# Substitutions in a minibinder against a Bacillota DUF protein

The target was a domain of unknown function (DUF) from Bacillota, based on an E. rectale gene description.

Target sequence: MTKTSDFDDKVNYSGDYKGNYSGDYRDNYSSDYSATGYARLAKSLIDIVKEQQAKLGYRKEIVRLYYPLSTLRHFFECAGADNKIATGMISEQQMLEILAPNNLPKQLTDTIGEIKVTAKNERFCIEIPPEGSEYVHENTADNEFISELIALVGTHGCTMEQITELFYKYSDNIEKKDMQNGEFDCYIRFLNEPDDTYYYCFHDEGCHIIYHRFLPQDYADFGF

Starting binder sequence: MIENITKEELAEAMLKIQDQAMEDDPDKESLKKGYQEARAYKDKITDPEMRVLAPYYIRYLFMV

Backbone model:
Amino acid sequence: MTKTSDFDDKVNYSGDYKGNYSGDYRDNYSSDYSATGYARLAKSLIDIVKEQQAKLGYRKEIVRLYYPLSTLRHFFECAGADNKIATGMISEQQMLEILAPNNLPKQLTDTIGEIKVTAKNERFCIEIPPEGSEYVHENTADNEFISELIALVGTHGCTMEQITELFYKYSDNIEKKDMQNGEFDCYIRFLNEPDDTYYYCFHDEGCHIIYHRFLPQDYADFGF
Amino acid sequence: MIENITKEELAEAMLKIQDQAMEDDPDKESLKKGYQEARAYKDKITDPEMRVLAPYYIRYLFMV
Repeated sequence: MTKTSDFDDKVNYSGDYKGNYSGDYRDNYSSDYSATGYARLAKSLIDIVKEQQAKLGYRKEIVRLYYPLSTLRHFFECAGADNKIATGMISEQQMLEILAPNNLPKQLTDTIGEIKVTAKNERFCIEIPPEGSEYVHENTADNEFISELIALVGTHGCTMEQITELFYKYSDNIEKKDMQNGEFDCYIRFLNEPDDTYYYCFHDEGCHIIYHRFLPQDYADFGF
Repeated sequence: MIENITKEELAEAMLKIQDQAMEDDPDKESLKKGYQEARAYKDKITDPEMRVLAPYYIRYLFMV
């Protein structure tokens, strides 16, 4: 609650004016799932599972994904899920409570299923049930760029020049930089359309190139 | 050397390595050690198809 704090500010809700969008009195905000941290998390889970299925093939199975606390904070800090607006205010224990089964909205569990979340030392393992991987396989459209990228890197003799040309096919506005961390040779990202969300990191394994894409918070967390 | 391995066997092997890393109190160094162990396992694979897929399993289990 809300409980409580009910006030009209233009809105159907009471409580803090700008920094608090709890869902109780302000049913408009609580019914707007798409603006919540849960929706951002669900989108990230679906995106990653879909990409994993494109790389590894679909199987109806449990999927485990690893998230640092900083990524999860980013999803929830803009949503105003409680009255806290702050970088770093959601603790590991508070995040476990936010993601507890009883607090997961139906819109999330109807898509990716009832996730199991464990954490140690600010690192979260999110386990997606087989029903979630099936939902992604049956109900999520292929990403055209990702499909082409996976097909290209799967080609024997693929070069970074060919990969870079694929990025330019989709945008004139990319950033490519060498990396010196021993795990990845370079990254490429779109600076706007079609996807300015991810860093695409590439490594030449000798006879083929692999890639992994990171959200910015994940990229910073691994300390490459 | 691992000459014949199914996708299922590869997935199971990588999950066991991740499970061990999570049980060892997964701070950043413990997870990095688990990642290195997974890479060492991948380096033993000579099955061409599975050798291409193994880095993807490893990265999804240890990096999001």

All structures and effects on binding were computed, so they are plausible estimates rather than measurements.

## Helix 3 and the neighbouring helix 1 contacts

With valine in place of binder Met63, at the end of helix 3, engagement with the target likely remained steady. Methionine had lain against an aromatic cluster formed by target Phe184, Phe214, Phe222 and Phe224, whereas the shorter valine reached only Phe214 and Phe222. Partial hydrophobic cover of the cluster apparently sufficed, and the starting design remained the incumbent, the best design so far.

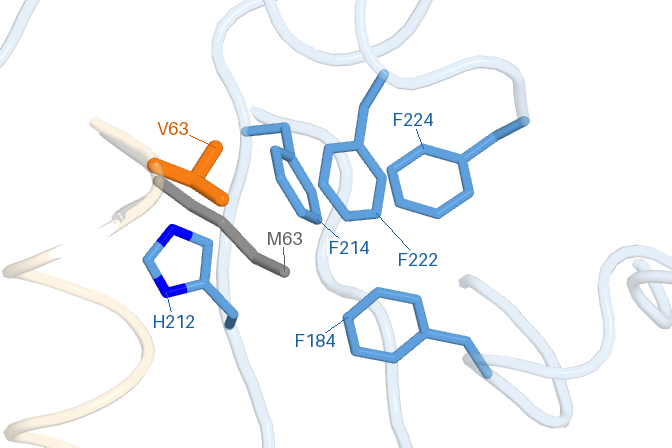
Valine (orange) in place of binder Met63 (gray), with target Phe184, His212, Phe214, Phe222 and Phe224 in blue. Here and below, any dashes link polar atoms that lie close in one sampled model; the text follows the consensus of the predictions, so the two can differ.

As for leucine in place of binder Val52, earlier in helix 3, predicted binding stayed where it was. Both side chains rested against target His208, so the extra carbon found no new partner. Valine was retained.

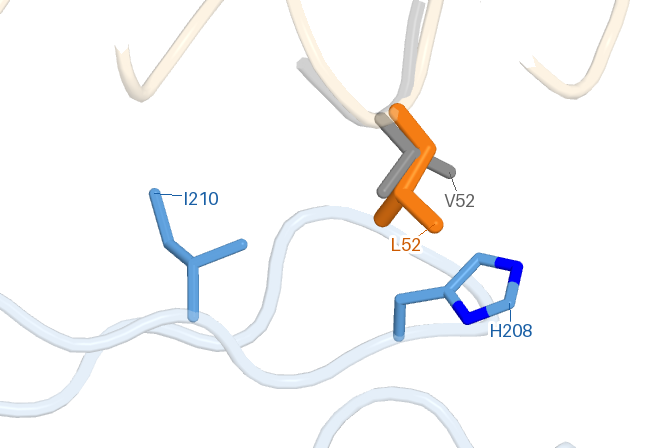
Leucine in place of binder Val52, with target His208 and Ile210.

Binding was next examined for lysine in place of binder Glu8, in helix 1, and the prediction was parity with the incumbent. Glutamate had formed a salt bridge with target Arg59, while lysine made no lasting contact. The bridge therefore seemed to contribute little, as is common for ion pairs exposed to water. Glu8 stayed.

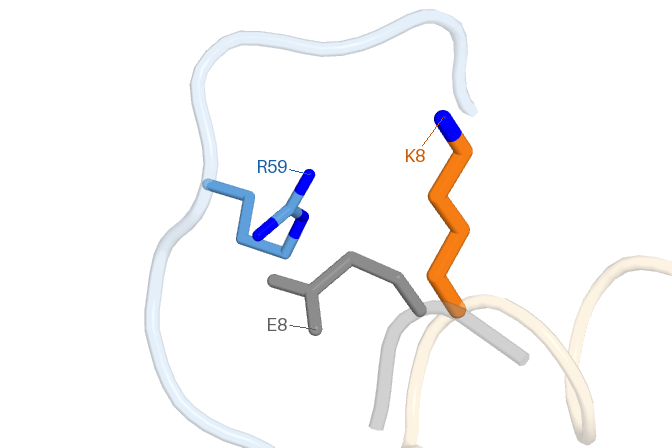
Lysine in place of binder Glu8, with target Arg59.

Methionine in place of binder Leu61, in helix 3, gave no change in predicted binding. Leucine had only grazed target Arg64 and Tyr66, and methionine only grazed Tyr66. With so little contact, an exchange of similar hydrophobic residues probably had little to alter, and it was not kept.

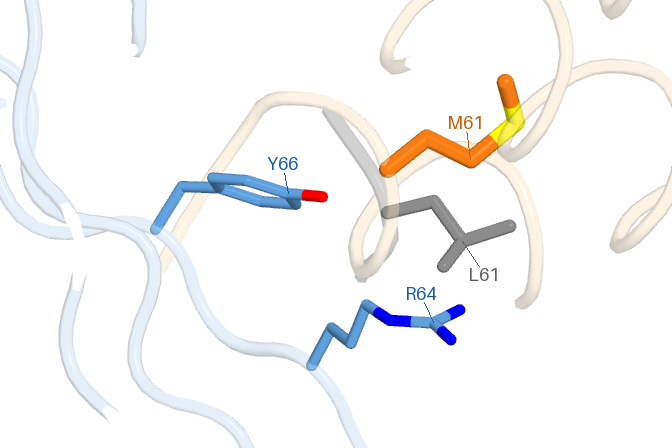
Methionine in place of binder Leu61, with target Arg64 and Tyr66.

A double mutant carried valine in place of Leu15 in helix 1 and isoleucine in place of Phe62 in helix 3, and its engagement likely held steady. Val15 largely withdrew from target Arg64, which also lost its salt bridge to binder Asp19. Phe62 had skimmed target Tyr66 and Phe222, whereas Ile62 made a backbone hydrogen bond to target Arg123. The substitutions may have offset each other or each mattered little, and neither was adopted.

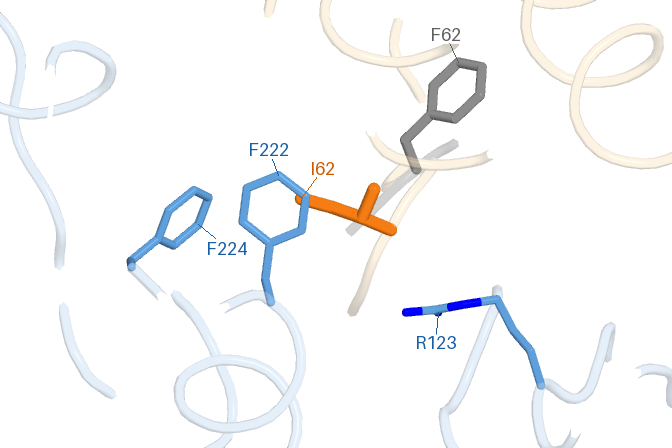
Isoleucine in place of binder Phe62, with target Arg123, Phe222 and Phe224.

## Helix 3 and the C-terminus along the target's strands

When it came to tyrosine in place of binder Arg59, in helix 3, predicted binding improved. Both residues lay against target Phe184, Ile210 and His212, and a backbone hydrogen bond appeared elsewhere between binder Glu23 and target Lys120. Since the immediate partners were unchanged, a neutral aromatic ring presumably suited this largely nonpolar patch better than a flexible, charged chain. This mutant became the incumbent.

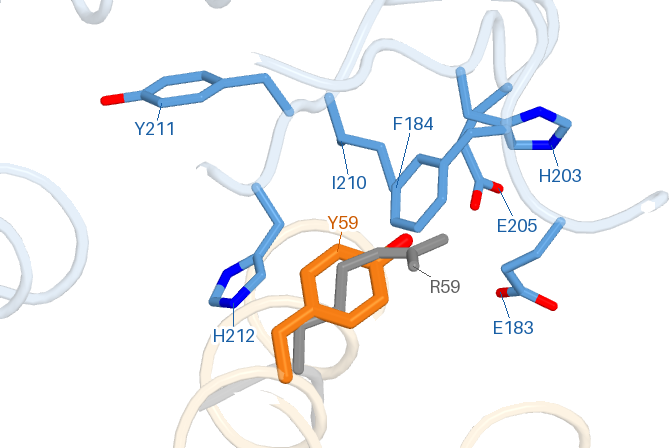
Tyrosine in place of binder Arg59, with target residues including Phe184, Ile210 and His212.

For leucine in place of binder Pro55 together with glutamine in place of binder Val64, the computed result was a large gain over the incumbent. In helix 3, Leu55 kept proline's contact with target Ile210 and also reached Glu205. At the C-terminus, valine had leaned on target Leu65, Tyr66 and Tyr67. Gln64 instead met target Ile48, hydrogen-bonded to Asp218 and paired its backbone with that of Tyr66. Binder Met22 and Asp25 also gained contact with target Tyr66 and Lys120, respectively.

Removing proline may have steadied the helix, and the hydrogen bonds may have anchored the terminus, but neither substitution was tested alone. Both were carried forward.

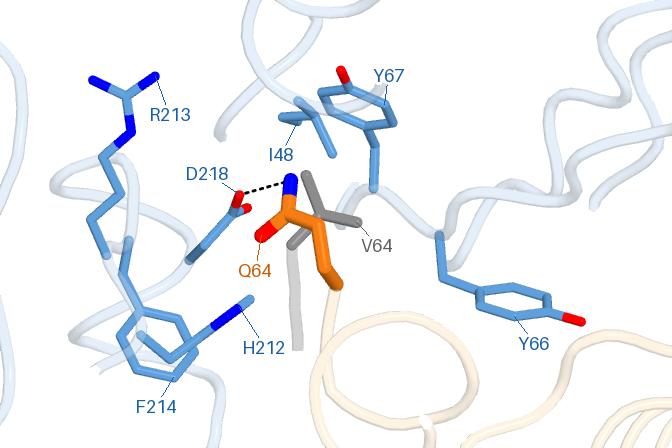
Glutamine in place of binder Val64, with target residues including Ile48, Tyr66, His212 and Asp218.

Isoleucine in place of binder Leu53, in helix 3, made a worse predicted binder. Either isomer touched target Leu56, so the local contacts did not explain the decline. Helix 1 shifted its contacts, with binder Leu15 regaining target Arg64 while binder Glu8 and Met22 lost target Arg59 and Tyr66. Branching close to the backbone possibly changed how the helices sat, and leucine was retained.

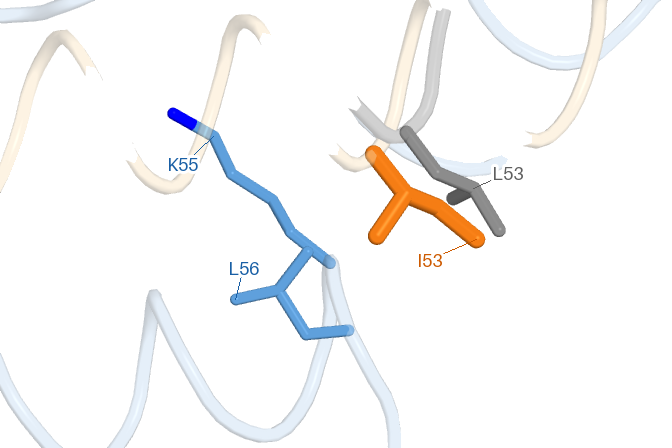
Isoleucine in place of binder Leu53, with target Lys55 and Leu56.

With isoleucine in place of binder Leu55 and phenylalanine in place of binder Met63, both in helix 3, engagement likely faded. Ile55 still met target Glu205 and Ile210. Whereas the incumbent's methionine touched target Phe214 and Phe222, Phe63 also reached Glu183, Phe184, His212 and Phe224, so wider contact did not ensure a better design. The rigid ring or the β-branched isoleucine could have been responsible, and both were set aside.

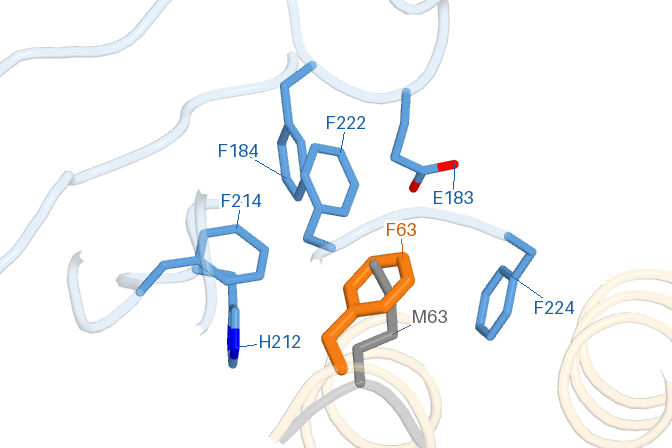
Phenylalanine in place of binder Met63, with target Glu183, Phe184, His212, Phe214, Phe222 and Phe224.

## Helix 3 against the target's helix

As for leucine in place of binder Tyr60, predicted binding became far worse. Tyrosine had fitted against target Ile48, Glu51, Gln52, Lys55 and His212, with hydrogen bonds to Glu51 and Lys55. Leucine kept only Gln52, and the backbone pairing of binder Gln64 with target Tyr66 also disappeared. The site appeared to need the reach of the ring, its polar hydroxyl or both, and Tyr60 stayed.

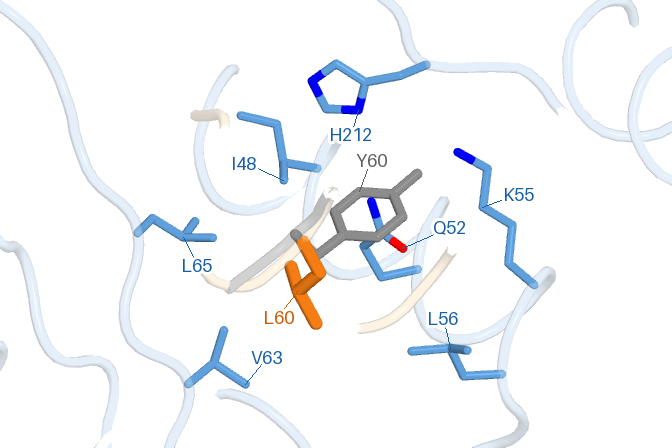
Leucine in place of binder Tyr60, with target residues including Ile48, Gln52, Lys55 and His212.

## Helix 1 and the loop facing target Lys120

Binding was then assessed for glutamine in place of binder Leu15, and the mutant was predicted to match the incumbent. In this background leucine only brushed target Glu61, and glutamine came just within reach of target Arg64. This helix 1 position seemed too peripheral for polarity to matter, and the incumbent was unchanged.

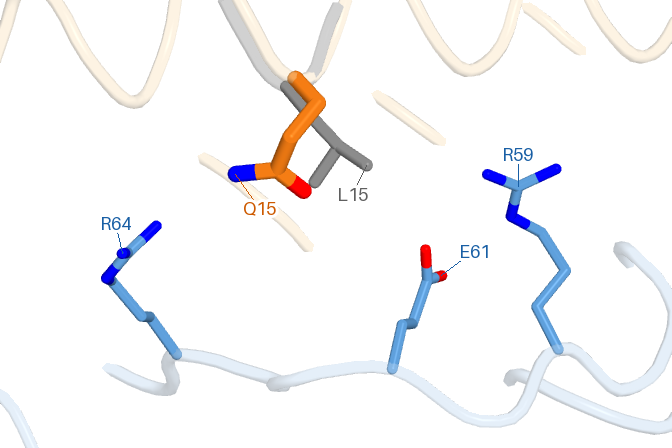
Glutamine in place of binder Leu15, with target Arg59, Glu61 and Arg64.

Alanine in place of binder Asp27, in the loop between helices 1 and 2, gave a weaker predicted binder. Aspartate had lain against target Lys120 and formed a salt bridge with it, whereas alanine scarcely reached Lys120 or Asn121. Loss of the charge pair was a plausible cause, although helix 1 contacts also rearranged. Asp27 was kept.

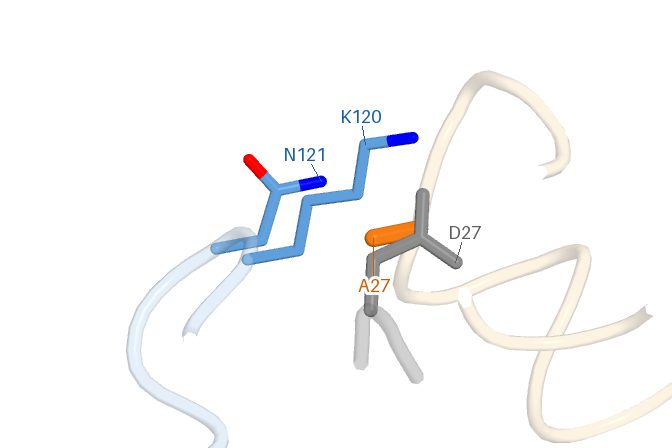
Alanine in place of binder Asp27, with target Lys120 and Asn121.

With glycine in place of binder Asp25, in the same loop, engagement likely intensified. Glycine gave up aspartate's salt bridge to target Lys120 and hardly touched that residue. Its neighbours, however, gained hydrogen bonds: the backbones of binder Asp24 and Pro26 bonded to target Lys120 and Arg123, and binder Asp27 bonded to target Asn121. Glycine's backbone freedom probably let the loop settle more favorably, outweighing this loss and others elsewhere. The mutant became the incumbent.

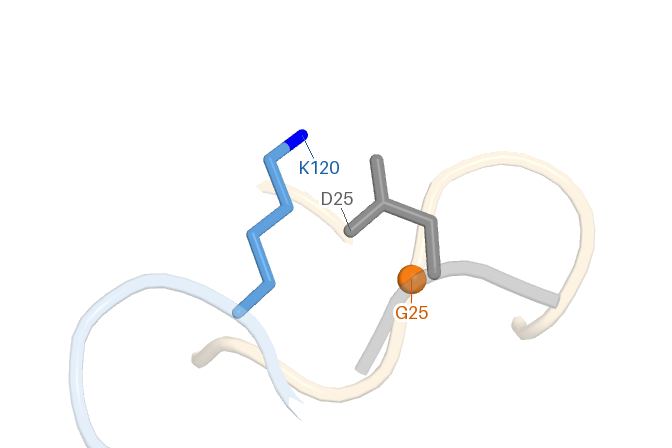
Glycine in place of binder Asp25, with target Lys120.

## Helix and loop positions around the rim

When it came to histidine in place of binder Tyr57, in helix 3, modelled binding was about the same. Both rings rested on target Leu56, suggesting that the smaller one was adequate. The hydrogen bonds from binder Pro26 and Asp27 to target Arg123 and Asn121 were lost without evident cost. Tyrosine was retained.

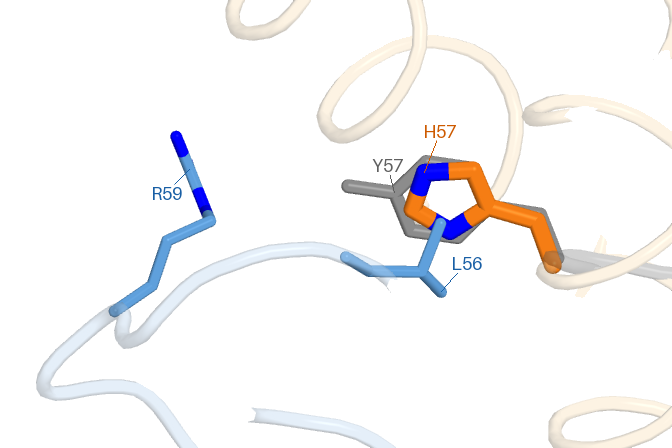
Histidine in place of binder Tyr57, with target Leu56 and Arg59.

For glutamate in place of binder Asp19, in helix 1, the computed result was parity with the incumbent. Each acid formed a salt bridge with target Arg64, whose flexible side chain presumably accommodated the added length. The substitution was not carried forward.

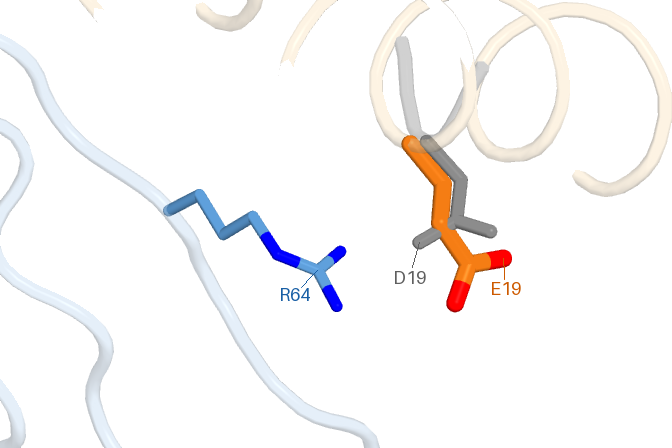
Glutamate in place of binder Asp19, with target Arg64.

Methionine in place of binder Val52 brought no change in expected binding. Like valine in this background, it lay against target His208 and Ile210. Together with the earlier leucine mutant, this suggested that the helix 3 site accepted hydrophobic side chains of several sizes without rewarding bulk. Val52 stayed.

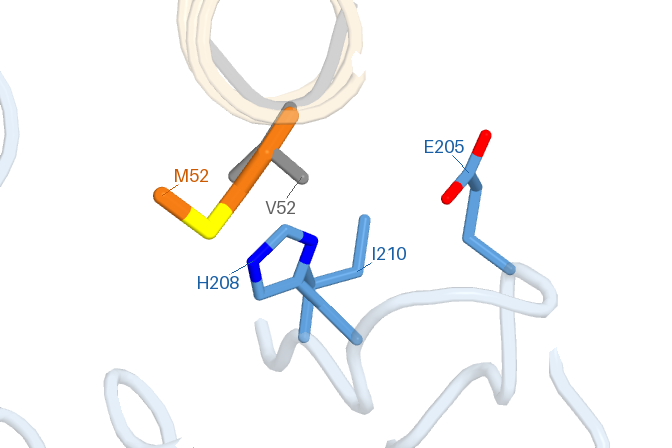
Methionine in place of binder Val52, with target Glu205, His208 and Ile210.

With glutamine in place of binder Gly25, engagement likely weakened. Glutamine restored contact with target Lys120, but binder Pro26 and Asp27 lost their hydrogen bonds to target Arg123 and Asn121, and binder Lys28 came near the similarly charged target Arg123. Because the His57 mutant had shed the same bonds without penalty, their loss was an incomplete explanation. Glycine had outperformed both a charged and a neutral side chain, which pointed to loop conformation, and it was retained.

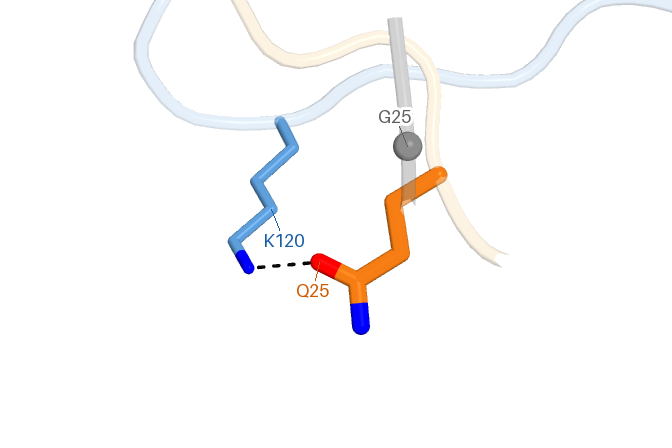
Glutamine in place of binder Gly25, with target Lys120.

## The interface as a whole

The best design carried glycine in place of Asp25, leucine in place of Pro55, tyrosine in place of Arg59 and glutamine in place of Val64. It was predicted to bind far better than the starting design, and its interface was modelled with confidence.

Final binder sequence: MIENITKEELAEAMLKIQDQAMEDGPDKESLKKGYQEARAYKDKITDPEMRVLALYYIYYLFMQ

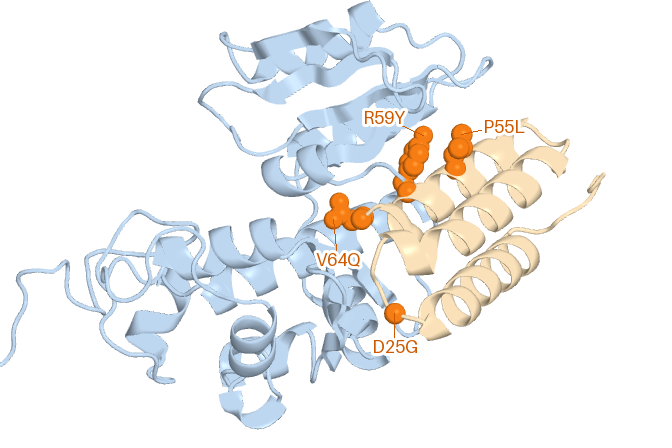
The whole final complex, with the target in pale blue, the binder in pale orange and the side chains that differ from the start as orange spheres.

The predictions favored an interface carried by helix 3 and the C-terminus. Tyrosine suited binder position 60, where it spanned target Ile48, Gln52, Lys55 and His212, and position 59, where it covered target Phe184, Ile210 and His212. Leucine at binder position 55, against target Glu205 and Ile210, and glutamine at position 64, paired by its backbone with target Tyr66, were favored as a combination. In the binder's loop, the preference was for glycine at position 25 and an acidic side chain at position 27, facing target Lys120.

Binder positions 8, 15, 19, 52, 57, 61 and 62 tolerated the substitutions tried but offered no predicted gain, and position 63 accepted valine as well as methionine in the starting background. The predictions argued against shrinking binder Tyr60 to leucine, trimming Asp27 to alanine, placing aspartate or glutamine at position 25, using isoleucine at position 53, and combining isoleucine at position 55 with phenylalanine at position 63.